Biochemist: The target is a PAS domain S-box protein from Chloroflexota: MPLSLLSELLQNSADGAYVVDNEQRVVAWNTAAQEMLGYTAQEIVGRRCFNMLSGRDDGGCLICRRDCAAITASRRGEASVSFDAQVRRQDGQTQWVNISIIPVTQDDARPLAVVHLFRDISVQKETETFAAEVIARARQLKLQPATATHRAESVTQPEALTLREYQVLALLAQGASTAHIAAEMVISESTVRNHIQHILHKLGVHSRLEAVAFARENHLLE

The starting binder is: SRRRDRDALFELRRILARRRARLERMIRILERILDALPRILRPIRRRGGGSSRRAFVDDLIARARRFRRENRAERRLLKAAIRRIDRRLRRS

The predicted pose of the binder on its target:
């Protein structure tokens, strides 16, 4: 019942859905999941989800593992978890998806079941790449001066921020904690700290406060 | 199980709200890009010979508009889905 209700409420069947038991075995795999990732239910039902999907984060770190953070949180009764992962398709290619976890039961037998909704986010990833390219190019154009004939010295330019780094910087400017940024962007706190370190290095500054000040002075933020 | 269904609806609503917020941030970035690109082009004309730069900027504008349309379309679907969930929660 919950899977059919979820499909009705979404009305856009672009979301794949699969259900795992407490041992992380796939017990249900819908048609949209098969169309998106290529595994048939026959191929994946009964298997451990982490052995099949092998999801990795932006940094290439394996997310899909035994007792992954999402399953552990679900077992503790915590709120649903969403995260971006690059997952392995049946044909061996990878695909960016957003995975969202809903702990529900599928029947009156009452083993806890964990529903995974996932959707293709290729358009969102392409948009992020495009926006980062434009922001970097705009900085170069603002710094490529028709009037720079009076600047005889070599100018060292900071490296361009990626869109992820830009998003982290914007949240930092709003006063968000590392934990809030991690939850908001659906990444680990350690990944957020890595983004912050890259931001500091790329901007040539030494603190979060300096990074925010630099961004505001250079109109990198809204 | 009625309580479990309500809990699942609340969790689904949270998931969709986070997706919507992500799209709204991206749309704002695209809107700022579309606002800024004509201003960037304005100084370039003083350097002369800027037809290839104007074509490049026009391409960026066209691509930014396409991405904005795509993200806005997804946001409309998410808003509608959230409204359907809210109606279901009021009835249960």
């Amino acid at each position: 019942m919950p899977l059919s209700l979820l499909s009705e409420l979404l009305q856009n069947s672009a979301d794949g859905a699969y259900v795992v038991d407490n041992e992380q075995r796939v017990v249900a795999w819908n048609t949209a999941a098969q169309e998106m990732l290529g595994y048939t239910a026959q191929e994946i039902v009964g298997r451990r989800c982490f052995n099949m999907l092998s999801g990795r984060d932006d940094g290439g770190c394996l997310i899909c593992r035994r007792d992954c953070a999402a399953i552990t949180a679900s077992r503790r009764g915590e709120a649903s978890v969403s995260f971006d992962a690059q997952v392995r398709r049946q044909d061996g290619q990878t695909q960016w998806v957003n995975i969202s976890i809903i702990p529900v039961t599928q029947d009156d037998a009452r083993p806890l079941a964990v529903v995974h909704l996932f959707r293709d986010i290729s358009v969102q990833k392409e948009t992020e790449t495009f926006a980062a390219e434009v922001i970097a190019r705009a900085r170069q154009l603002k710094l490529q001066p028709a009037t720079a004939t009076h600047r005889a010295e070599s100018v060292t330019q900071p490296e361009a921020l990626t869109l992820r780094e830009y998003q982290v910087l914007a949240l930092l400017a709003q006063g968000a904690s590392t934990a809030h940024i991690a939850a908001e962007m659906v990444i680990s706190e350690s990944t957020v700290r890595n983004h912050i370190q890259h931001i500091l290095h790329k901007l040539g500054v030494h603190s979060r406060l300096e990074a925010v000040a630099f961004a505001r002075e250079n109109h990198l933020l809204e | 199980s009625r309580r479990r269904d309500r809990d699942a609806l609340f969790e689904l609503r949270r998931i969709l709200a986070r997706r919507r917020a992500r799209l709204e941030r991206m749309i704002r970035i695209l809107e700022r890009i579309l606002d800024a690109l004509p201003r960037i082009l304005r100084p370039i004309r003083r350097r002369g010979g800027g037809s290839s730069r104007r074509a490049f900027v026009d391409d960026l504008i066209a691509r930014a508009r396409r991405f904005r349309r795509e993200n806005r379309a997804e946001r409309r679907l998410l808003k509608a889905a959230i409204r359907r969930i809210d109606r279901r929660l009021r009835r249960s």

Structural biologist: Every structure and outcome here is computed, not measured.

Biochemist: What does A64L do in the binder's second helix?

Structural biologist: A64 rests against target F130, and predicted affinity falls sharply. Leucine still meets F130, but binder L30 loses that ring and binder I33 loses target V134. The larger side chain probably crowds a snug hydrophobic patch.

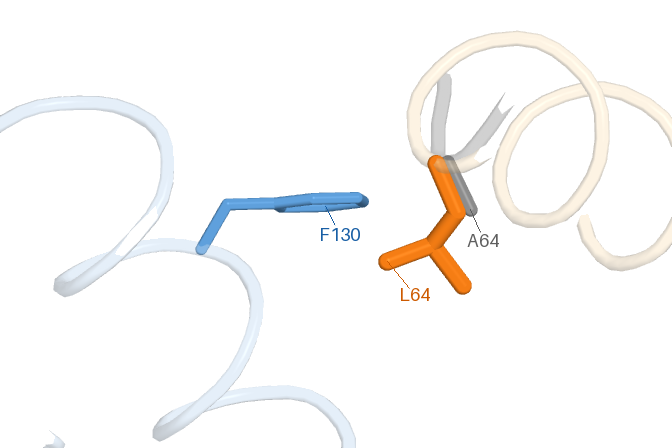
A64L beside target F130, with the old side chain gray, the new one orange and target residues blue. In every panel, a dashed line is a polar contact in that particular model; the text goes by what most predictions agree on, which may be fewer bonds.

Biochemist: And R22L+A64P?

Structural biologist: R22, in the first helix, forms salt bridges with target D84 and E128, while A64 contacts F130. The pair is computed to be very unfavorable, and no reliable binding arrangement emerges. Leucine cannot pair with those acids and proline tends to break helices, so either could be responsible.

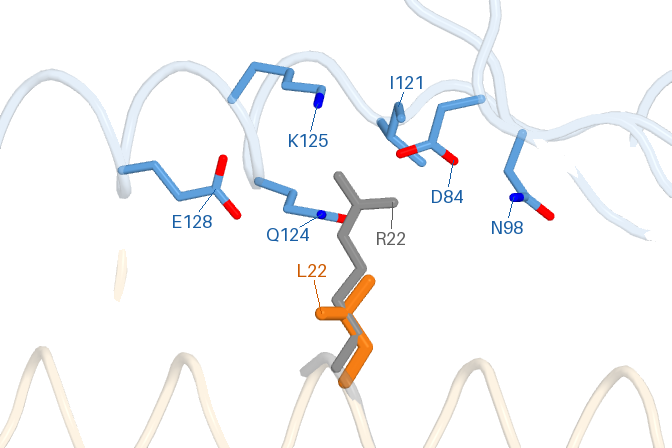
R22L with target D84, K125 and E128.

Biochemist: How about M26A+E74T, one swap in each helix?

Structural biologist: M26 lies against target T127, E128 and L163, and E74 pairs with target R119. The modelled interface deteriorates. Alanine only grazes T127, and threonine scarcely reaches R119. Packing and a salt bridge go together, so this candidate cannot separate their costs.

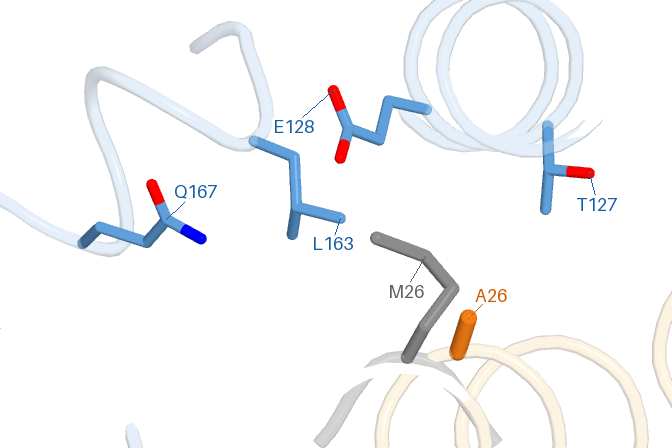
M26A with target T127, E128 and L163.

Biochemist: What if E11R reverses a charge in the first helix?

Structural biologist: E11 hydrogen-bonds to target S80. Predicted affinity stays about level. Arginine settles against target I102 and P103 instead, perhaps trading one modest contact for another. The parent is still the starting design.

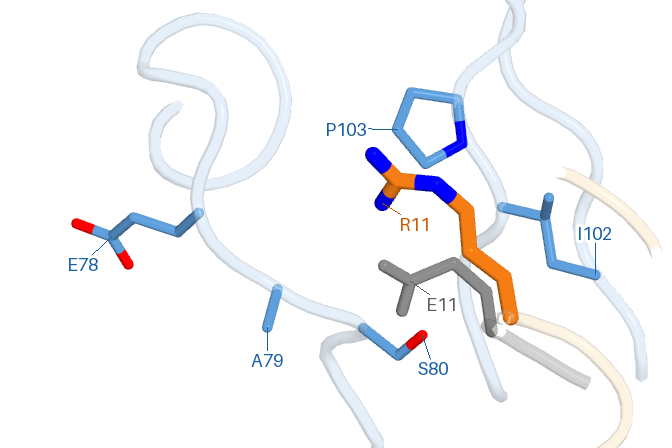
E11R with target S80, I102 and P103.

Biochemist: What happens with R22F+R47L?

Structural biologist: R22 has its two salt bridges, while R47, late in the first helix, only brushes target Q144 and A146. This is predicted to weaken binding greatly. Phenylalanine lies against target R164 and Q167, and leucine finds no lasting partner. Both candidates lacking R22 fare badly, which suggests its charge matters, though neither changes it alone.

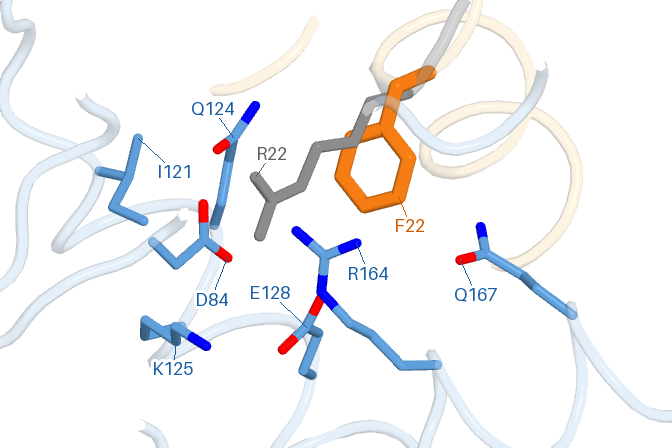
R22F with target D84, E128, R164 and Q167.

Biochemist: And I15Q+R47T?

Structural biologist: I15, in the first helix, covers target S80 and the strand residues S100 and I102, while R47 is marginal. Predicted affinity falls. Glutamine hydrogen-bonds to S80 and keeps S100 but loses I102, and threonine makes no stable contact. Lost hydrophobic packing is the likelier cause, although the swaps are not separated.

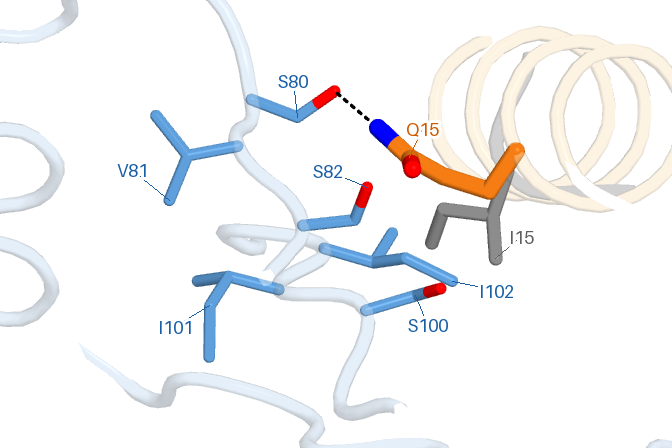
I15Q with target S80, S100 and I102.

Biochemist: How does M26A+I40R fare?

Structural biologist: M26 touches target T127, E128 and L163, and I40, further along that helix, touches target A138. The modelled interface is about as good as the parent's. Alanine again grazes T127, and arginine has no consistent partner. Both old side chains seem dispensable, which points toward E74T as the earlier liability, unless I40R somehow compensates here.

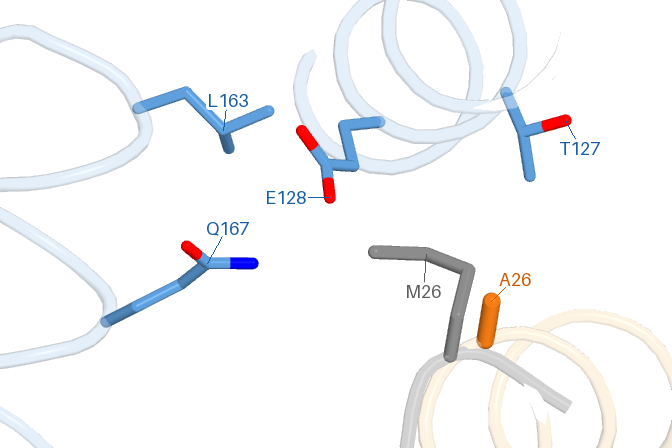
M26A with target T127, E128 and L163.

Biochemist: What about R88A, near the end of the second helix?

Structural biologist: R88 only skims target L5, and the swap is computed to be roughly neutral. Alanine lightly touches target L9. There was probably little to lose at this edge.

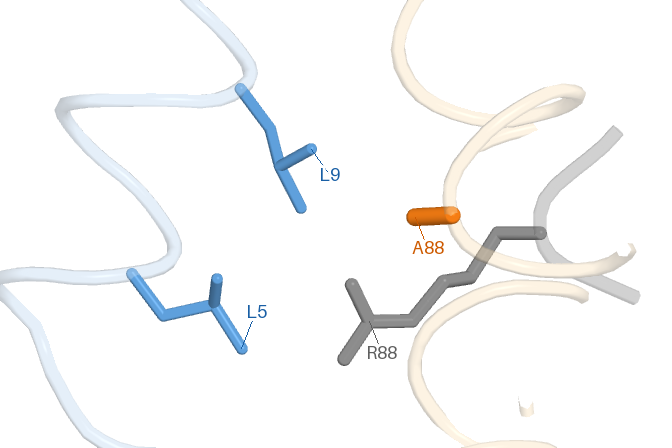
R88A with target L5 and L9.

Biochemist: And R18K+R32T, both in the first helix?

Structural biologist: R18 brushes target S80 and S82, and R32 hydrogen-bonds to the backbone of target E222. Predicted affinity hardly moves. Neither replacement holds on to the target, so those contacts appear peripheral.

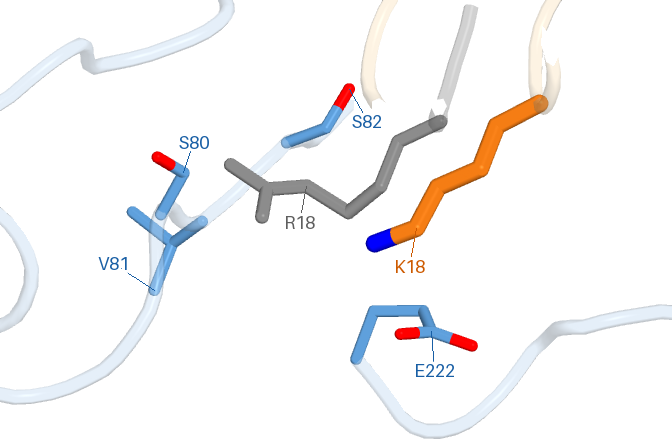
R18K with target S80 and S82.

Biochemist: What does R19Q do?

Structural biologist: R19, in the first helix, forms a salt bridge with target D15 but also presses against the positively charged target R119. The swap is predicted to strengthen binding. Glutamine hydrogen-bonds to target N98 and still lies against R119, which binder L78 now contacts too. Relieving the repulsion plausibly outweighs losing the salt bridge. This candidate becomes the parent.

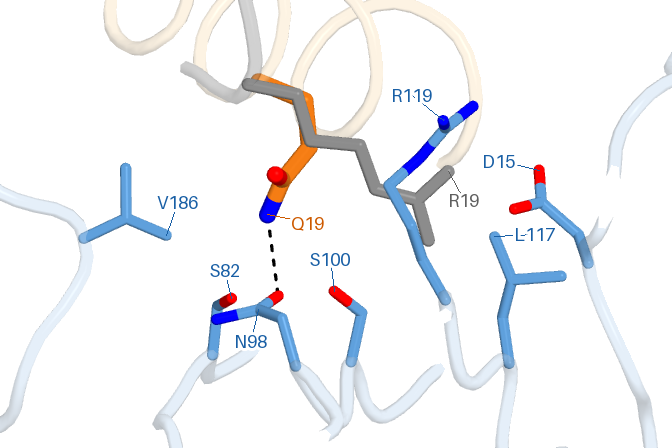
R19Q with target D15, N98 and R119.

Biochemist: On that parent, what about I40D+R88I?

Structural biologist: I40 touches target A138, and R88 now lies against target L5 and pairs with target E8. The modelled interface deteriorates. Aspartate has no stable partner, and isoleucine just grazes target L9. Both positions tolerated other swaps earlier, so the cause is uncertain. Aspartate's poor fit in helices or the lost salt bridge might contribute.

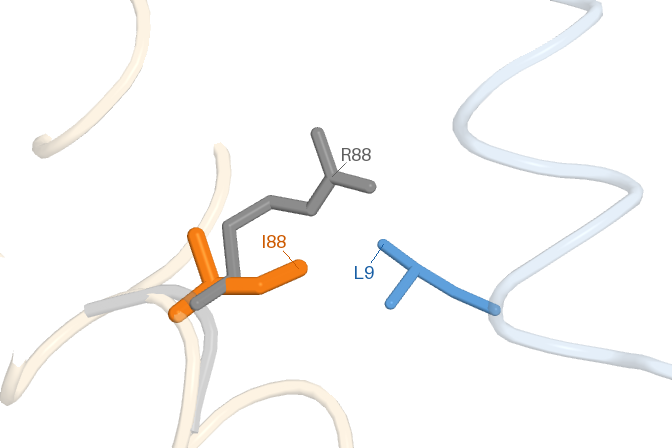
R88I with target L9, the old binder overlaid on the new pose.

Biochemist: And A8V+F67L?

Structural biologist: A8, early in the first helix, touches target M1. F67, in the second, lies on target E126, T127 and F130. Predicted affinity rises. Valine keeps M1 and adds target I102, while leucine keeps E126 and F130. Binder L12 also shifts from I102 to target L117. Valine may fill spare room and leucine may fit more easily, but neither earns the credit alone. Both swaps join the parent.

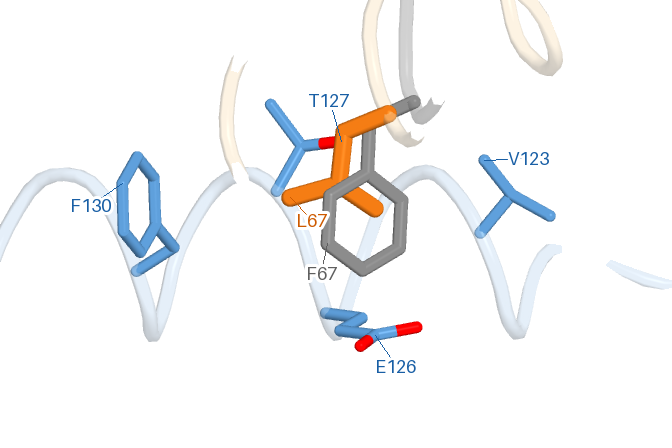
F67L with target E126, T127 and F130.

Biochemist: What if L67Y+E70Y puts two rings on the second helix?

Structural biologist: L67 contacts target E126 and F130, and E70 touches target V123, close to the like charge of E126. The pair is computed to be unfavorable. Y67 adds V123 and T127, and Y70 keeps V123, yet binder residues 5, 8 and 9 all lose target M1. The bulky rings may shift the binder, gaining local contacts at the expense of distant ones.

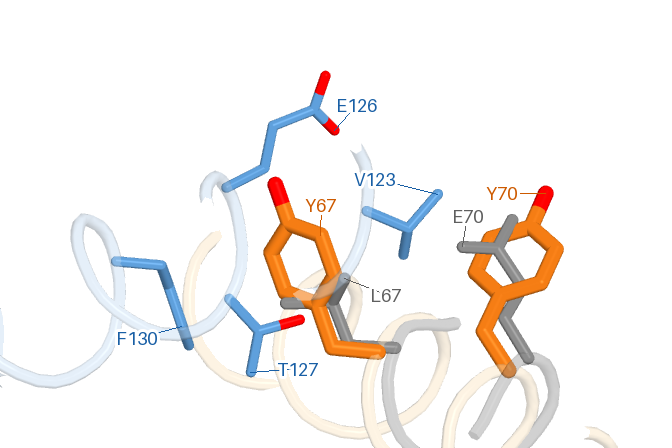
L67Y+E70Y with target V123, E126, T127 and F130.

Biochemist: How about D5E, at the start of the first helix?

Structural biologist: D5 touches target M1 and hydrogen-bonds to its backbone. Predicted affinity is essentially unchanged. Glutamate only brushes M1 and target L5, so that bond probably contributes little.

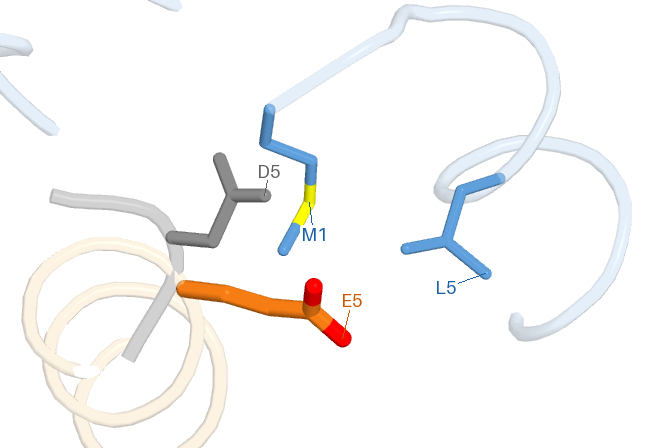
D5E with target M1 and L5.

Biochemist: And E11R+L78V?

Structural biologist: E11 hydrogen-bonds to target S80 and touches target I102, while L78, in the second helix, rests on target R119. The modelled interface neither improves nor deteriorates appreciably. Arginine skims S80, I102 and P103, and valine hardly reaches R119. Neither original contact looks essential, and the parent stays.

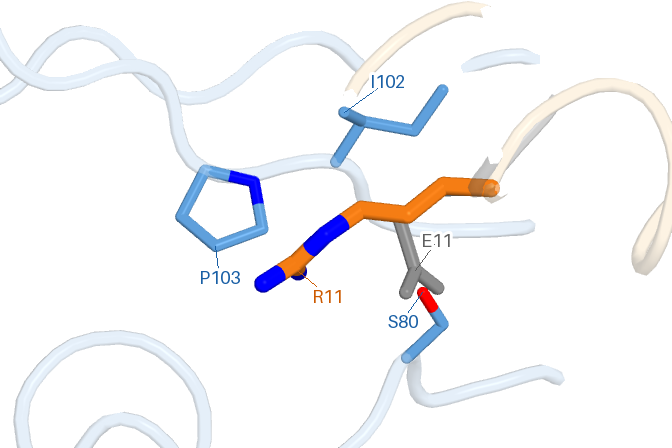
E11R with target S80, I102 and P103.

Biochemist: Which design comes out best overall?

Structural biologist: The one carrying A8V+R19Q+F67L, whose confidently modelled interface is predicted to bind far more strongly than the start: SRRRDRDVLFELRRILARQRARLERMIRILERILDALPRILRPIRRRGGGSSRRAFVDDLIARARRLRRENRAERRLLKAAIRRIDRRLRRS

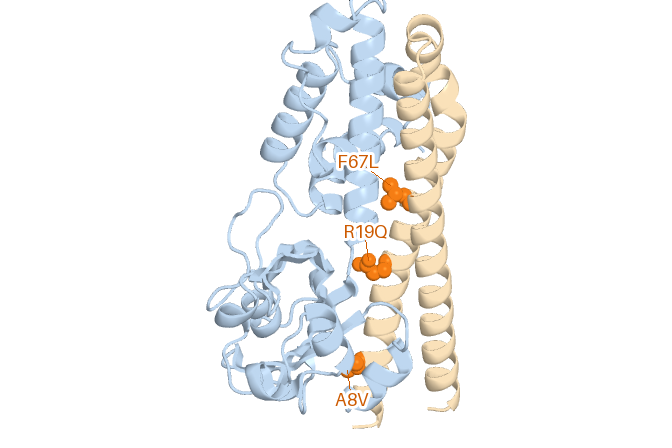
The final complex, target pale blue and binder pale orange, with side chains that differ from the start as orange spheres.

Biochemist: So what does this target want from a binder?

Structural biologist: The predictions favor two hydrophobic patches. Binder L30, I33, L60, L67 and a small A64 surround target F130, while binder V8, L12 and I15 cover target I102 and L117. Between the patches, they favor neutral, polar Q19 beside target N98 and R119. Binder R22 pairing with target D84 and E128, and binder E74 pairing with R119, also look worth keeping, though that evidence comes from paired swaps.

Binder positions 5, 11, 18, 26, 32 and 78 appear more forgiving. The clearest things to avoid are bulk at 64 and arginine at 19. More tentatively, the predictions disfavor proline at 64, a hydrophobic residue at 22, a polar one at 15, tyrosines at both 67 and 70, and I40D together with R88I.